The target is a helix-turn-helix domain protein from Xanthomonadales. The site is a largely helical surface near its N-terminus, where exposed hydrophobic side chains sit among arginines and a lysine. The binder is a nanobody, whose CDR3 loop also reaches the target's C-terminal region in the starting model.

Target sequence: MSALSIRIRKARLSARLSQAELARRVGVKRSAVTQWEHPFGTTPNMHHLLQIAVEAGVSAEWLATARGAMRPDAGDATGAERGEHAHDEAESDLLMRFRRLPAQKRRIALRILDALAG

Starting nanobody: QVQLQESGGGLVQAGSSLRLACAATGSISNLDDIGWYRQAPGKQRGMVAIIADNGFKDYADSVKGRFTISRDNAKNTVYLQMNSLKPEDTATYYCHANRFYFLSSYGEAADYWGQGTQVTVSS

Predicted starting complex, target first:
């Protein structure tokens, strides 16, 4: 399994695109998208990765590296910025506390949140 | 720490139907997607059908029109209805799920696999 293949799938499904539809929009065969999302498949080149980001409406940095927000917020002056200060501050504090944890404790923290949610 | 348990496999004749079930521990609404892969002997595991948390469904070309994925949040279960089964559908079927952990900008992701259930379709 590749964390990139999981991010590609998340991006595509969030945009409600089939593998075939993403392939058409990027200009590749469906088999390329199938391989990009396969646990042991191929990795898209940088050109295709940028096209995936555009077509799925996600940040290229997040898609390529997992860093930053999944959805672009730079230059977006719409309601996302206005409504986010209260939620962003609470989320930022939570994320800062989470990022301070060693990886093994991060997994424990996520399992605790799973248990609370359901 | 999501666990997935498949059921509903078996031996059937070509043209028959089966329904697979995948029961999950915890809420399936916490998963970003859940679905089915299959692996025939000597072949790589391949995607069959998935359903995303937003309800979007995607299928492999080889099963479109014959297989239907569905979700029952109350039973915390995902189903694969397999109609018009062919010998080529013979495989071990695995439930699979992805989850992005809280604050997706952090980028942590995990995937989960069931133990598999055998489907054998005789000609």
């Amino acid at each position: 399994m590749s964390a990139l293949s999981i991010r590609i799938r998340k991006a595509r499904l969030s945009a409600r695109l089939s593998q075939a539809e993403l392939a058409r929009r990027v200009g590749v065969k469906r088999s390329a998208v199938t391989q990009w999302e396969h646990p042991f498949g191929t990795t898209p080149n940088m050109h295709h990765l940028l096209q995936i980001a555009v077509e799925a409406g996600v940040s290229a940095e997040w898609l390529a590296t997992a860093r930053g927000a999944m959805r672009p917020d730079a230059g977006d002056a719409t309601g996302a910025e206005r409504g986010e200060h209260a939620h962003d501050e609470a989320e930022s504090d939570l994320l800062m506390r989470f990022r301070r944890l060693p990886a093994q404790k991060r997994r424990i923290a996520l399992r605790i949140l799973d248990a609370l949610a359901g | 720490q999501v666990q997935l348990q498949e059921s509903g496999g078996g031996l059937v004749q070509a043209g028959s139907s089966l329904r697979l079930a995948c029961a999950a521990t915890g809420s399936i609404s916490n998963l970003d997607d859940i679905g089915w892969y299959r692996q025939a002997p000597g072949k790589q595991r391949g995607m069959v059908a998935i359903i995303a948390d937003n309800g979007f469904k995607d299928y492999a070309d080889s099963v479109k029109g014959r297989f239907t994925i569905s979700r029952d949040n109350a039973k915390n279960t995902v189903y694969l209805q397999m109609n018009s089964l062919k010998p080529e559908d013979t495989a071990t079927y695995y439930c699979h799920a992805n989850r992005f952990y809280f604050l997706s900008s952090y980028g942590e992701a995990a995937d989960y696999w069931g133990q598999g259930t055998q489907v054998t379709v005789s000609s």

All structures and binding effects here are computed, with none measured. Residues are numbered sequentially along each chain, without an antibody numbering scheme. Each step is compared with the template, meaning the best design so far.

The first step, p.Asp58Asn in CDR2, brings a large predicted loss. Binder Asp58 forms a salt bridge with target Arg12, rests against Ser18 and hydrogen-bonds to the backbone of Gln19. With asparagine, the nanobody cannot be placed reliably on the target. The two side chains are similar in size, so the missing charge is the likely cause. The template stays as it is.

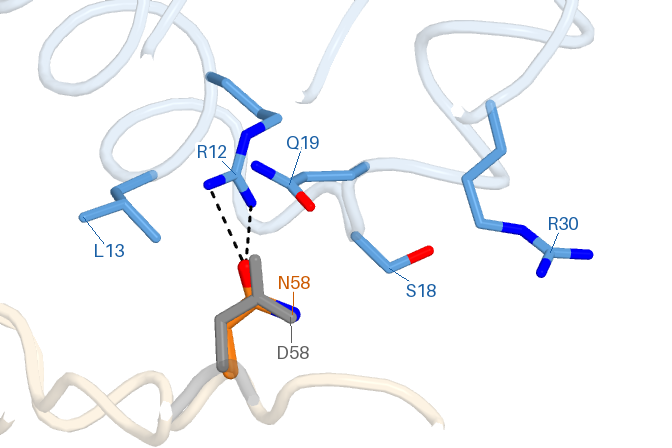
The p.Asp58Asn change, with the old side chain in gray, the new one in orange and target residues, including Arg12, Ser18 and Gln19, in blue. Each close-up shows one of several predicted models, with close polar atoms joined by dashes; a bond that most other predictions lack is treated as absent in the text.

Pairing p.Asp53Asn in CDR2 with p.Arg99Lys in CDR3 gives a predicted gain. Binder position 53 gives up its salt bridge to target Lys10, while the new lysine keeps the bridge that arginine made to target Asp114. Binder Asp32 also stops packing against Lys10. These contacts do not explain the gain, and neither change can be credited alone. Both enter the template.

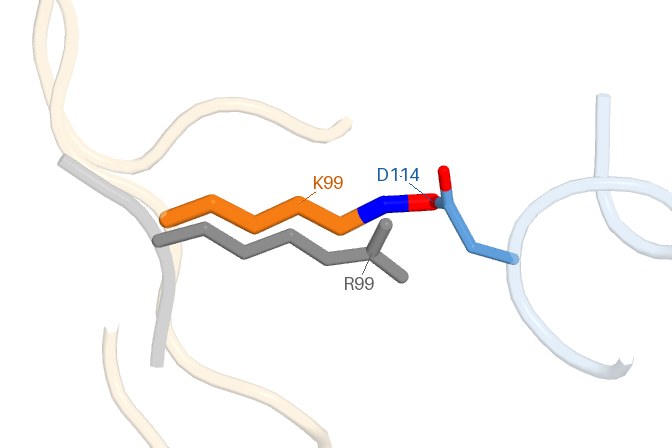
The p.Arg99Lys change beside target Asp114.

The CDR3 change p.Ser104Gly is predicted to be tolerated, scoring about level with the template. Neither serine nor glycine keeps steady contact with the target, which may be why the swap matters little, although binder Asp61 loses its packing against target Arg30. The change is not kept.

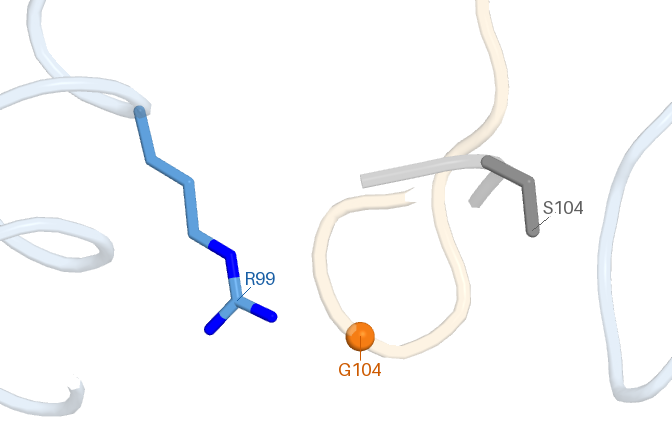
The p.Ser104Gly change near target Arg99, with the old binder overlaid on the new pose.

With p.Asp32Ile in CDR1, predicted binding is much weaker. A salt bridge to target Lys10 gives way to hydrophobic contact with Ile6. The nanobody shifts, losing backbone hydrogen bonds to target His38 and Arg30 and some packing against Arg9. The new contact seems a poor trade for a charge pair that may help position the binder, so Asp32 stays.

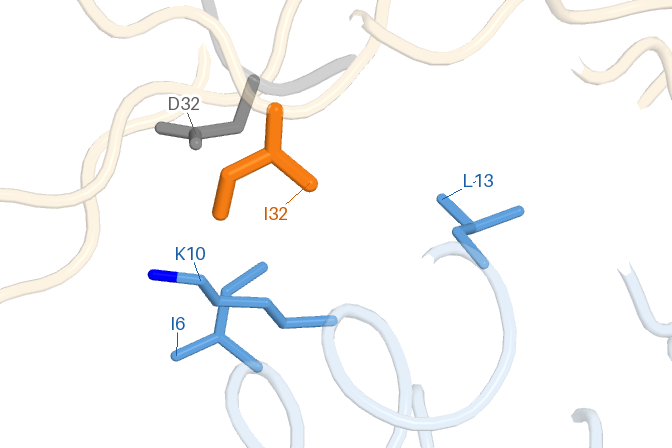
The p.Asp32Ile change with target Ile6, Lys10 and Leu13.

Next, p.Ala110Arg in CDR3 leaves predicted binding essentially unchanged. Alanine and arginine both only graze target Ile6, suggesting that there is room for a long side chain but little for it to grip. The template keeps alanine.

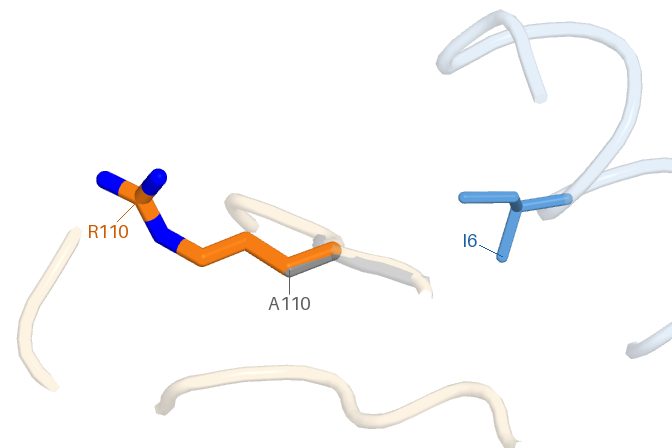
The p.Ala110Arg change near target Ile6, with the old binder overlaid on the new pose.

Combining p.Phe56Gly in CDR2 with the CDR3 reversion p.Lys99Arg scores far below the template. Binder Phe56 lies across target Leu13, Arg16, Leu17 and Ser18, and glycine has no side chain to cover that patch. No dependable pose emerges. Since both lysine and arginine at binder position 99 can pair with target Asp114, the missing ring is the likelier cause, though it is not tested alone. Neither change is kept.

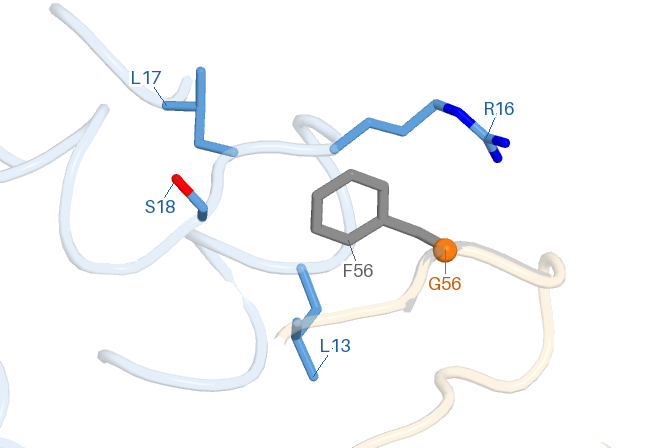
The p.Phe56Gly change with target Leu13, Arg16, Leu17 and Ser18, the variant overlaid on the template's pose.

At the base of CDR3, p.Asn98Lys is predicted to be severely damaging. Asparagine sits against target Ile6, whereas the lysine variant has no convincing placement. A longer, positive side chain may crowd this spot or be repelled by nearby target Arg9. Asparagine stays.

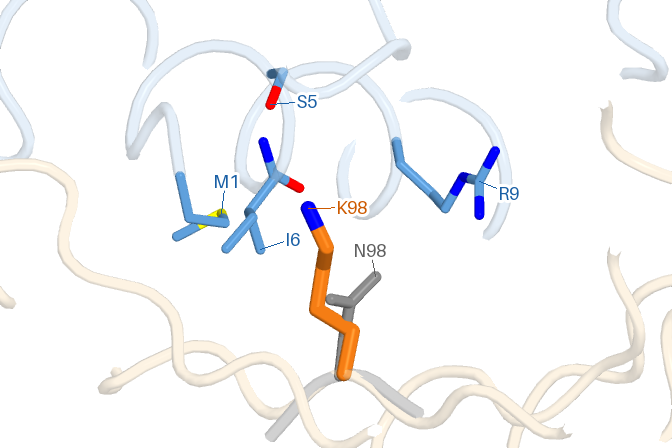
The p.Asn98Lys change with target Met1, Ser5, Ile6 and Arg9, the variant overlaid on the template's pose.

Further along CDR3, p.Phe100Ile makes predicted binding stronger. Phenylalanine contacts target Ile6, Arg7 and Lys10, and isoleucine retains Ile6 and Lys10. New packing appears elsewhere: binder Asp32 meets target Lys10, binder Phe102 meets target Trp62, and binder Ala109 meets target Ala3. The smaller, branched side chain may let its neighbours settle closer while still supplying a hydrophobic surface. It joins the template.

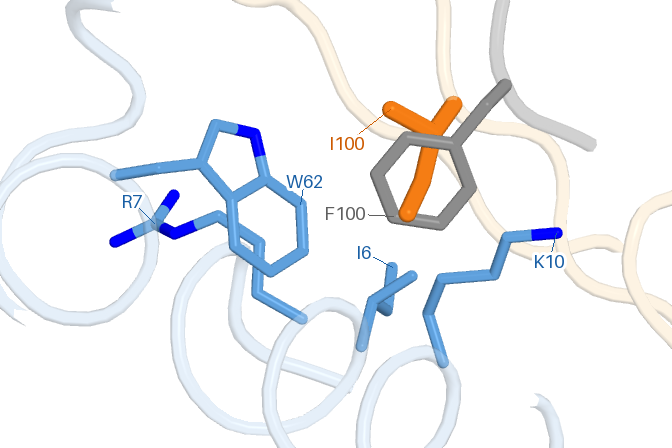
The p.Phe100Ile change among target Ile6, Arg7, Lys10 and Trp62.

Together, p.Asp33Asn in CDR1 and p.Asp111Glu in CDR3 produce a predicted loss. Binder Asn33 still lies against target Arg9 and Leu13 but cannot make aspartate's salt bridge to Arg9. Binder Glu111 gives up packing and a backbone hydrogen bond with target Met1, and merely brushes Pro39. Either change could be responsible, and both are dropped.

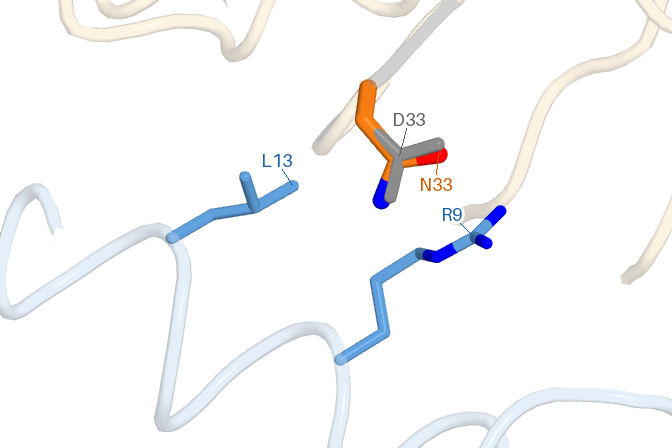
The p.Asp33Asn change with target Arg9 and Leu13, the old binder overlaid on the new pose.

When p.Phe56Gly accompanies p.Asp111Glu, the design scores far below the template. It has no trustworthy pose from which to read new contacts. Removing the ring from the target's Leu13 patch and disturbing the hold on its Met1 could both contribute. The template is unchanged.

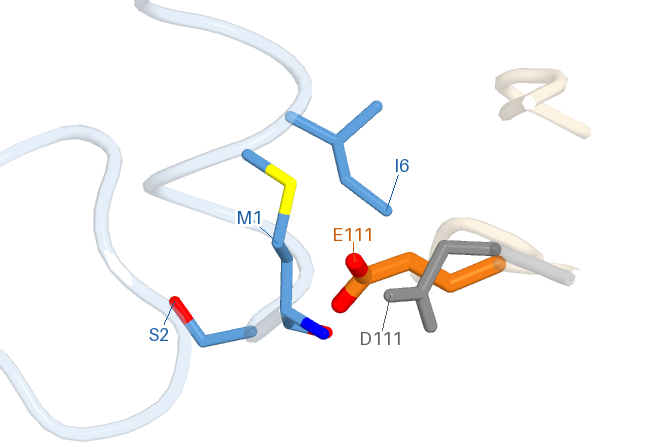
The p.Asp111Glu change with target Met1, Ser2 and Ile6, the variant overlaid on the template's pose.

The step joining p.Asp32Ser in CDR1 to p.Tyr59Leu in CDR2 is a large predicted loss. Serine loses the salt bridge to target Lys10 and hardly reaches it, while leucine preserves the backbone hydrogen bond to target Arg30. The binder moves, shedding packing against target Arg9, Trp62 and Ile6. The resemblance to p.Asp32Ile points toward the lost charge, without clearing the leucine. Neither is carried forward.

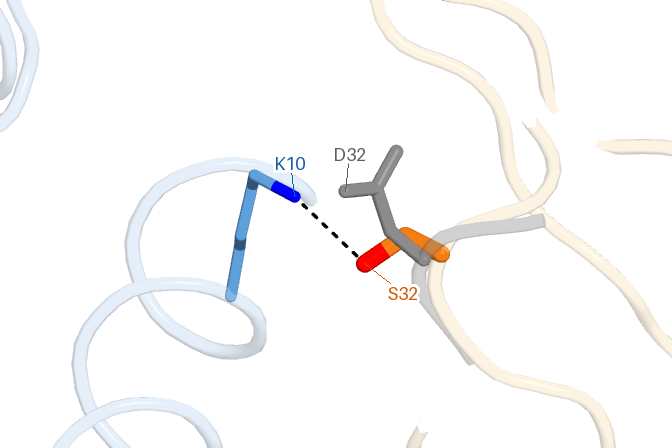
The p.Asp32Ser change beside target Lys10, with the old binder overlaid on the new pose.

Within CDR2, p.Ile50Pro plus p.Tyr59Leu weakens predicted binding. Proline only skims target Arg9 and Leu13, where isoleucine was well seated, and this time binder position 59 loses its bond to target Arg30. Binder Phe56 also leaves target Ser18. Proline may distort the strand, and new framework contacts with target Arg9 and Gln19 apparently fail to compensate. The pair is set aside.

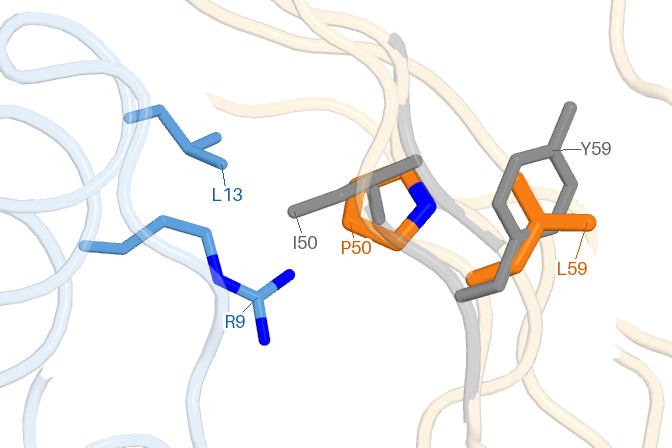
The p.Ile50Pro and p.Tyr59Leu changes with target Arg9 and Leu13, the old binder overlaid on the new pose.

In CDR3, p.Asn98Asp with p.Phe102Pro is predicted to be highly damaging. Binder position 98 trades contact with target Ile6 for a salt bridge to Arg9, but binder Asp33 loses its own bridge to that arginine. Proline retains none of phenylalanine's packing against target Lys10, Trp62 and Met70. The pose shifts, and binder Tyr101 takes over part of that surface. The new contacts seem to replace better ones, and neither change is adopted.

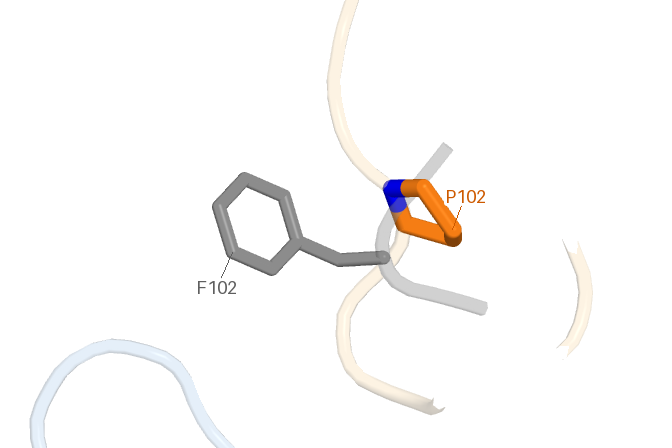
The p.Phe102Pro change, with the old binder overlaid on the new pose and no target residue near enough to draw.

For p.Asn54Asp and p.Phe56Gly, both in CDR2, predicted binding is far weaker. In the template, binder Asn54 hydrogen-bonds to the backbone of target Leu13 and, through its own backbone, to Arg16. Like every variant lacking the Phe56 ring, this one cannot be positioned with confidence, which suggests that the ring is an anchor. Both changes are discarded.

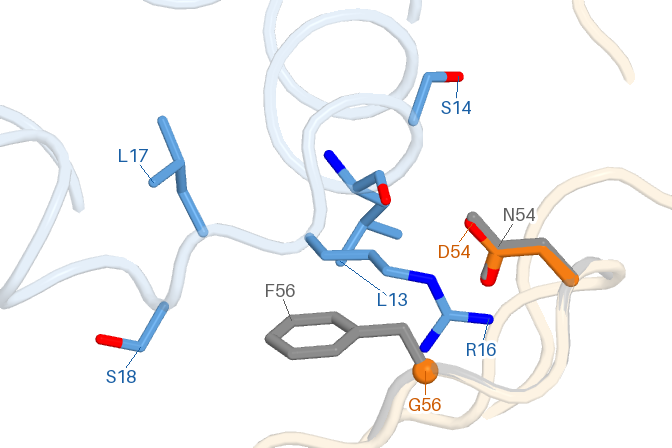
The p.Phe56Gly and p.Asn54Asp changes with target Leu13, Ser14, Arg16, Leu17 and Ser18, the variant overlaid on the template's pose.

Coupling p.Asn54Asp with p.Ala110Val in CDR3 also scores far below the template. Aspartate forms a salt bridge to target Arg16 in place of asparagine's hydrogen bonds, the binder shifts, and its Phe56 loses target Ser18. Valine has no lasting target contact. Since position 110 tolerated arginine, the aspartate is the stronger suspect, though branched valine could affect the loop. Neither is kept.

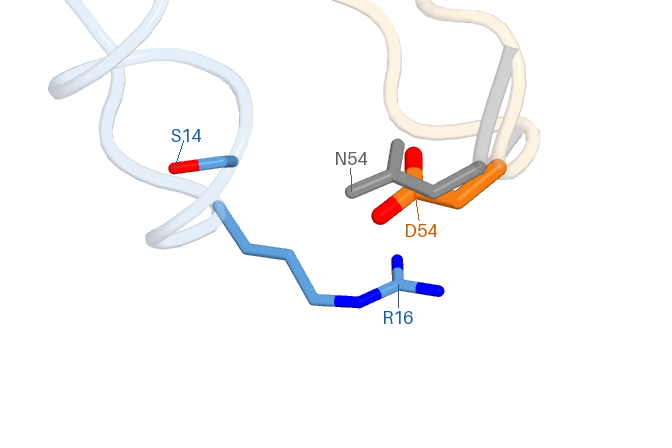
The p.Asn54Asp change with target Ser14 and Arg16, the old binder overlaid on the new pose.

The CDR2 change p.Ala52Leu gives a large predicted loss. Alanine's methyl group fits against target Leu13, and the leucine variant yields no reliable complex. There is probably too little space for the larger side chain, so alanine remains.

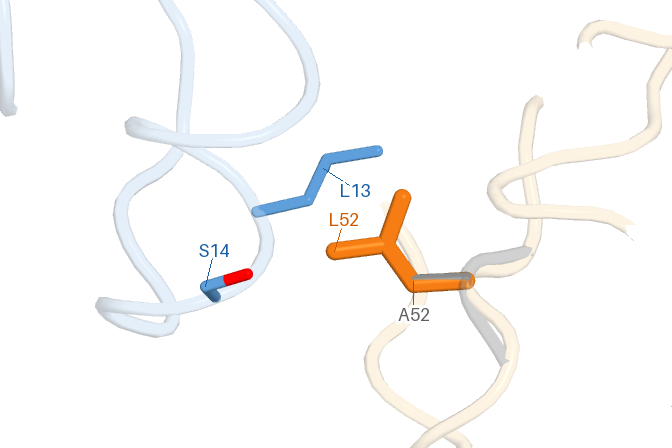
The p.Ala52Leu change with target Leu13 and Ser14, the variant overlaid on the template's pose.

The best design overall carries p.Asp53Asn, p.Arg99Lys and p.Phe100Ile. It scores far above the starting nanobody and has a confidently predicted interface, which no longer includes the starting CDR3 contacts with the target's C-terminal region.

Final nanobody: QVQLQESGGGLVQAGSSLRLACAATGSISNLDDIGWYRQAPGKQRGMVAIIANNGFKDYADSVKGRFTISRDNAKNTVYLQMNSLKPEDTATYYCHANKIYFLSSYGEAADYWGQGTQVTVSS

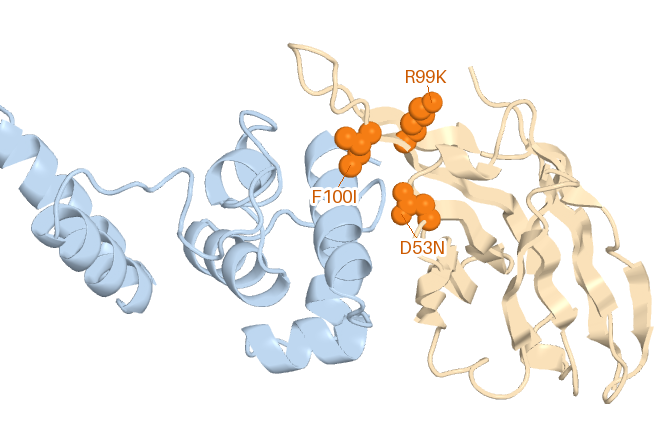
The final complex, with the target in pale blue, the binder in pale orange and side chains that differ from the start as orange spheres.

Against this target, the predictions favor well-placed negative charges: aspartates at binder positions 32, 33 and 58, facing target Lys10, Arg9 and Arg12 respectively. Single changes support positions 32 and 58, while the evidence for 33 comes from a pair. Around target Leu13, they favor a binder with hydrophobic Ile50, small Ala52, neutral hydrogen-bonding Asn54 and aromatic Phe56. In CDR3, the preferred model sets compact Asn98 and branched Ile100 against target Ile6, the Phe102 ring against target Trp62 and Met70, and Asp111 against target Met1. Binder positions 104 and 110 tolerate glycine and arginine respectively, without benefit.

The predictions argue against extra bulk at binder position 52, lysine at 98 and, judging from paired changes, glycine or proline in place of side chains that pack on the target. Nor do they favor adding acid wherever this positive surface allows it: the variants that gain salt bridges at binder positions 54 and 98 both shift the pose and score far lower.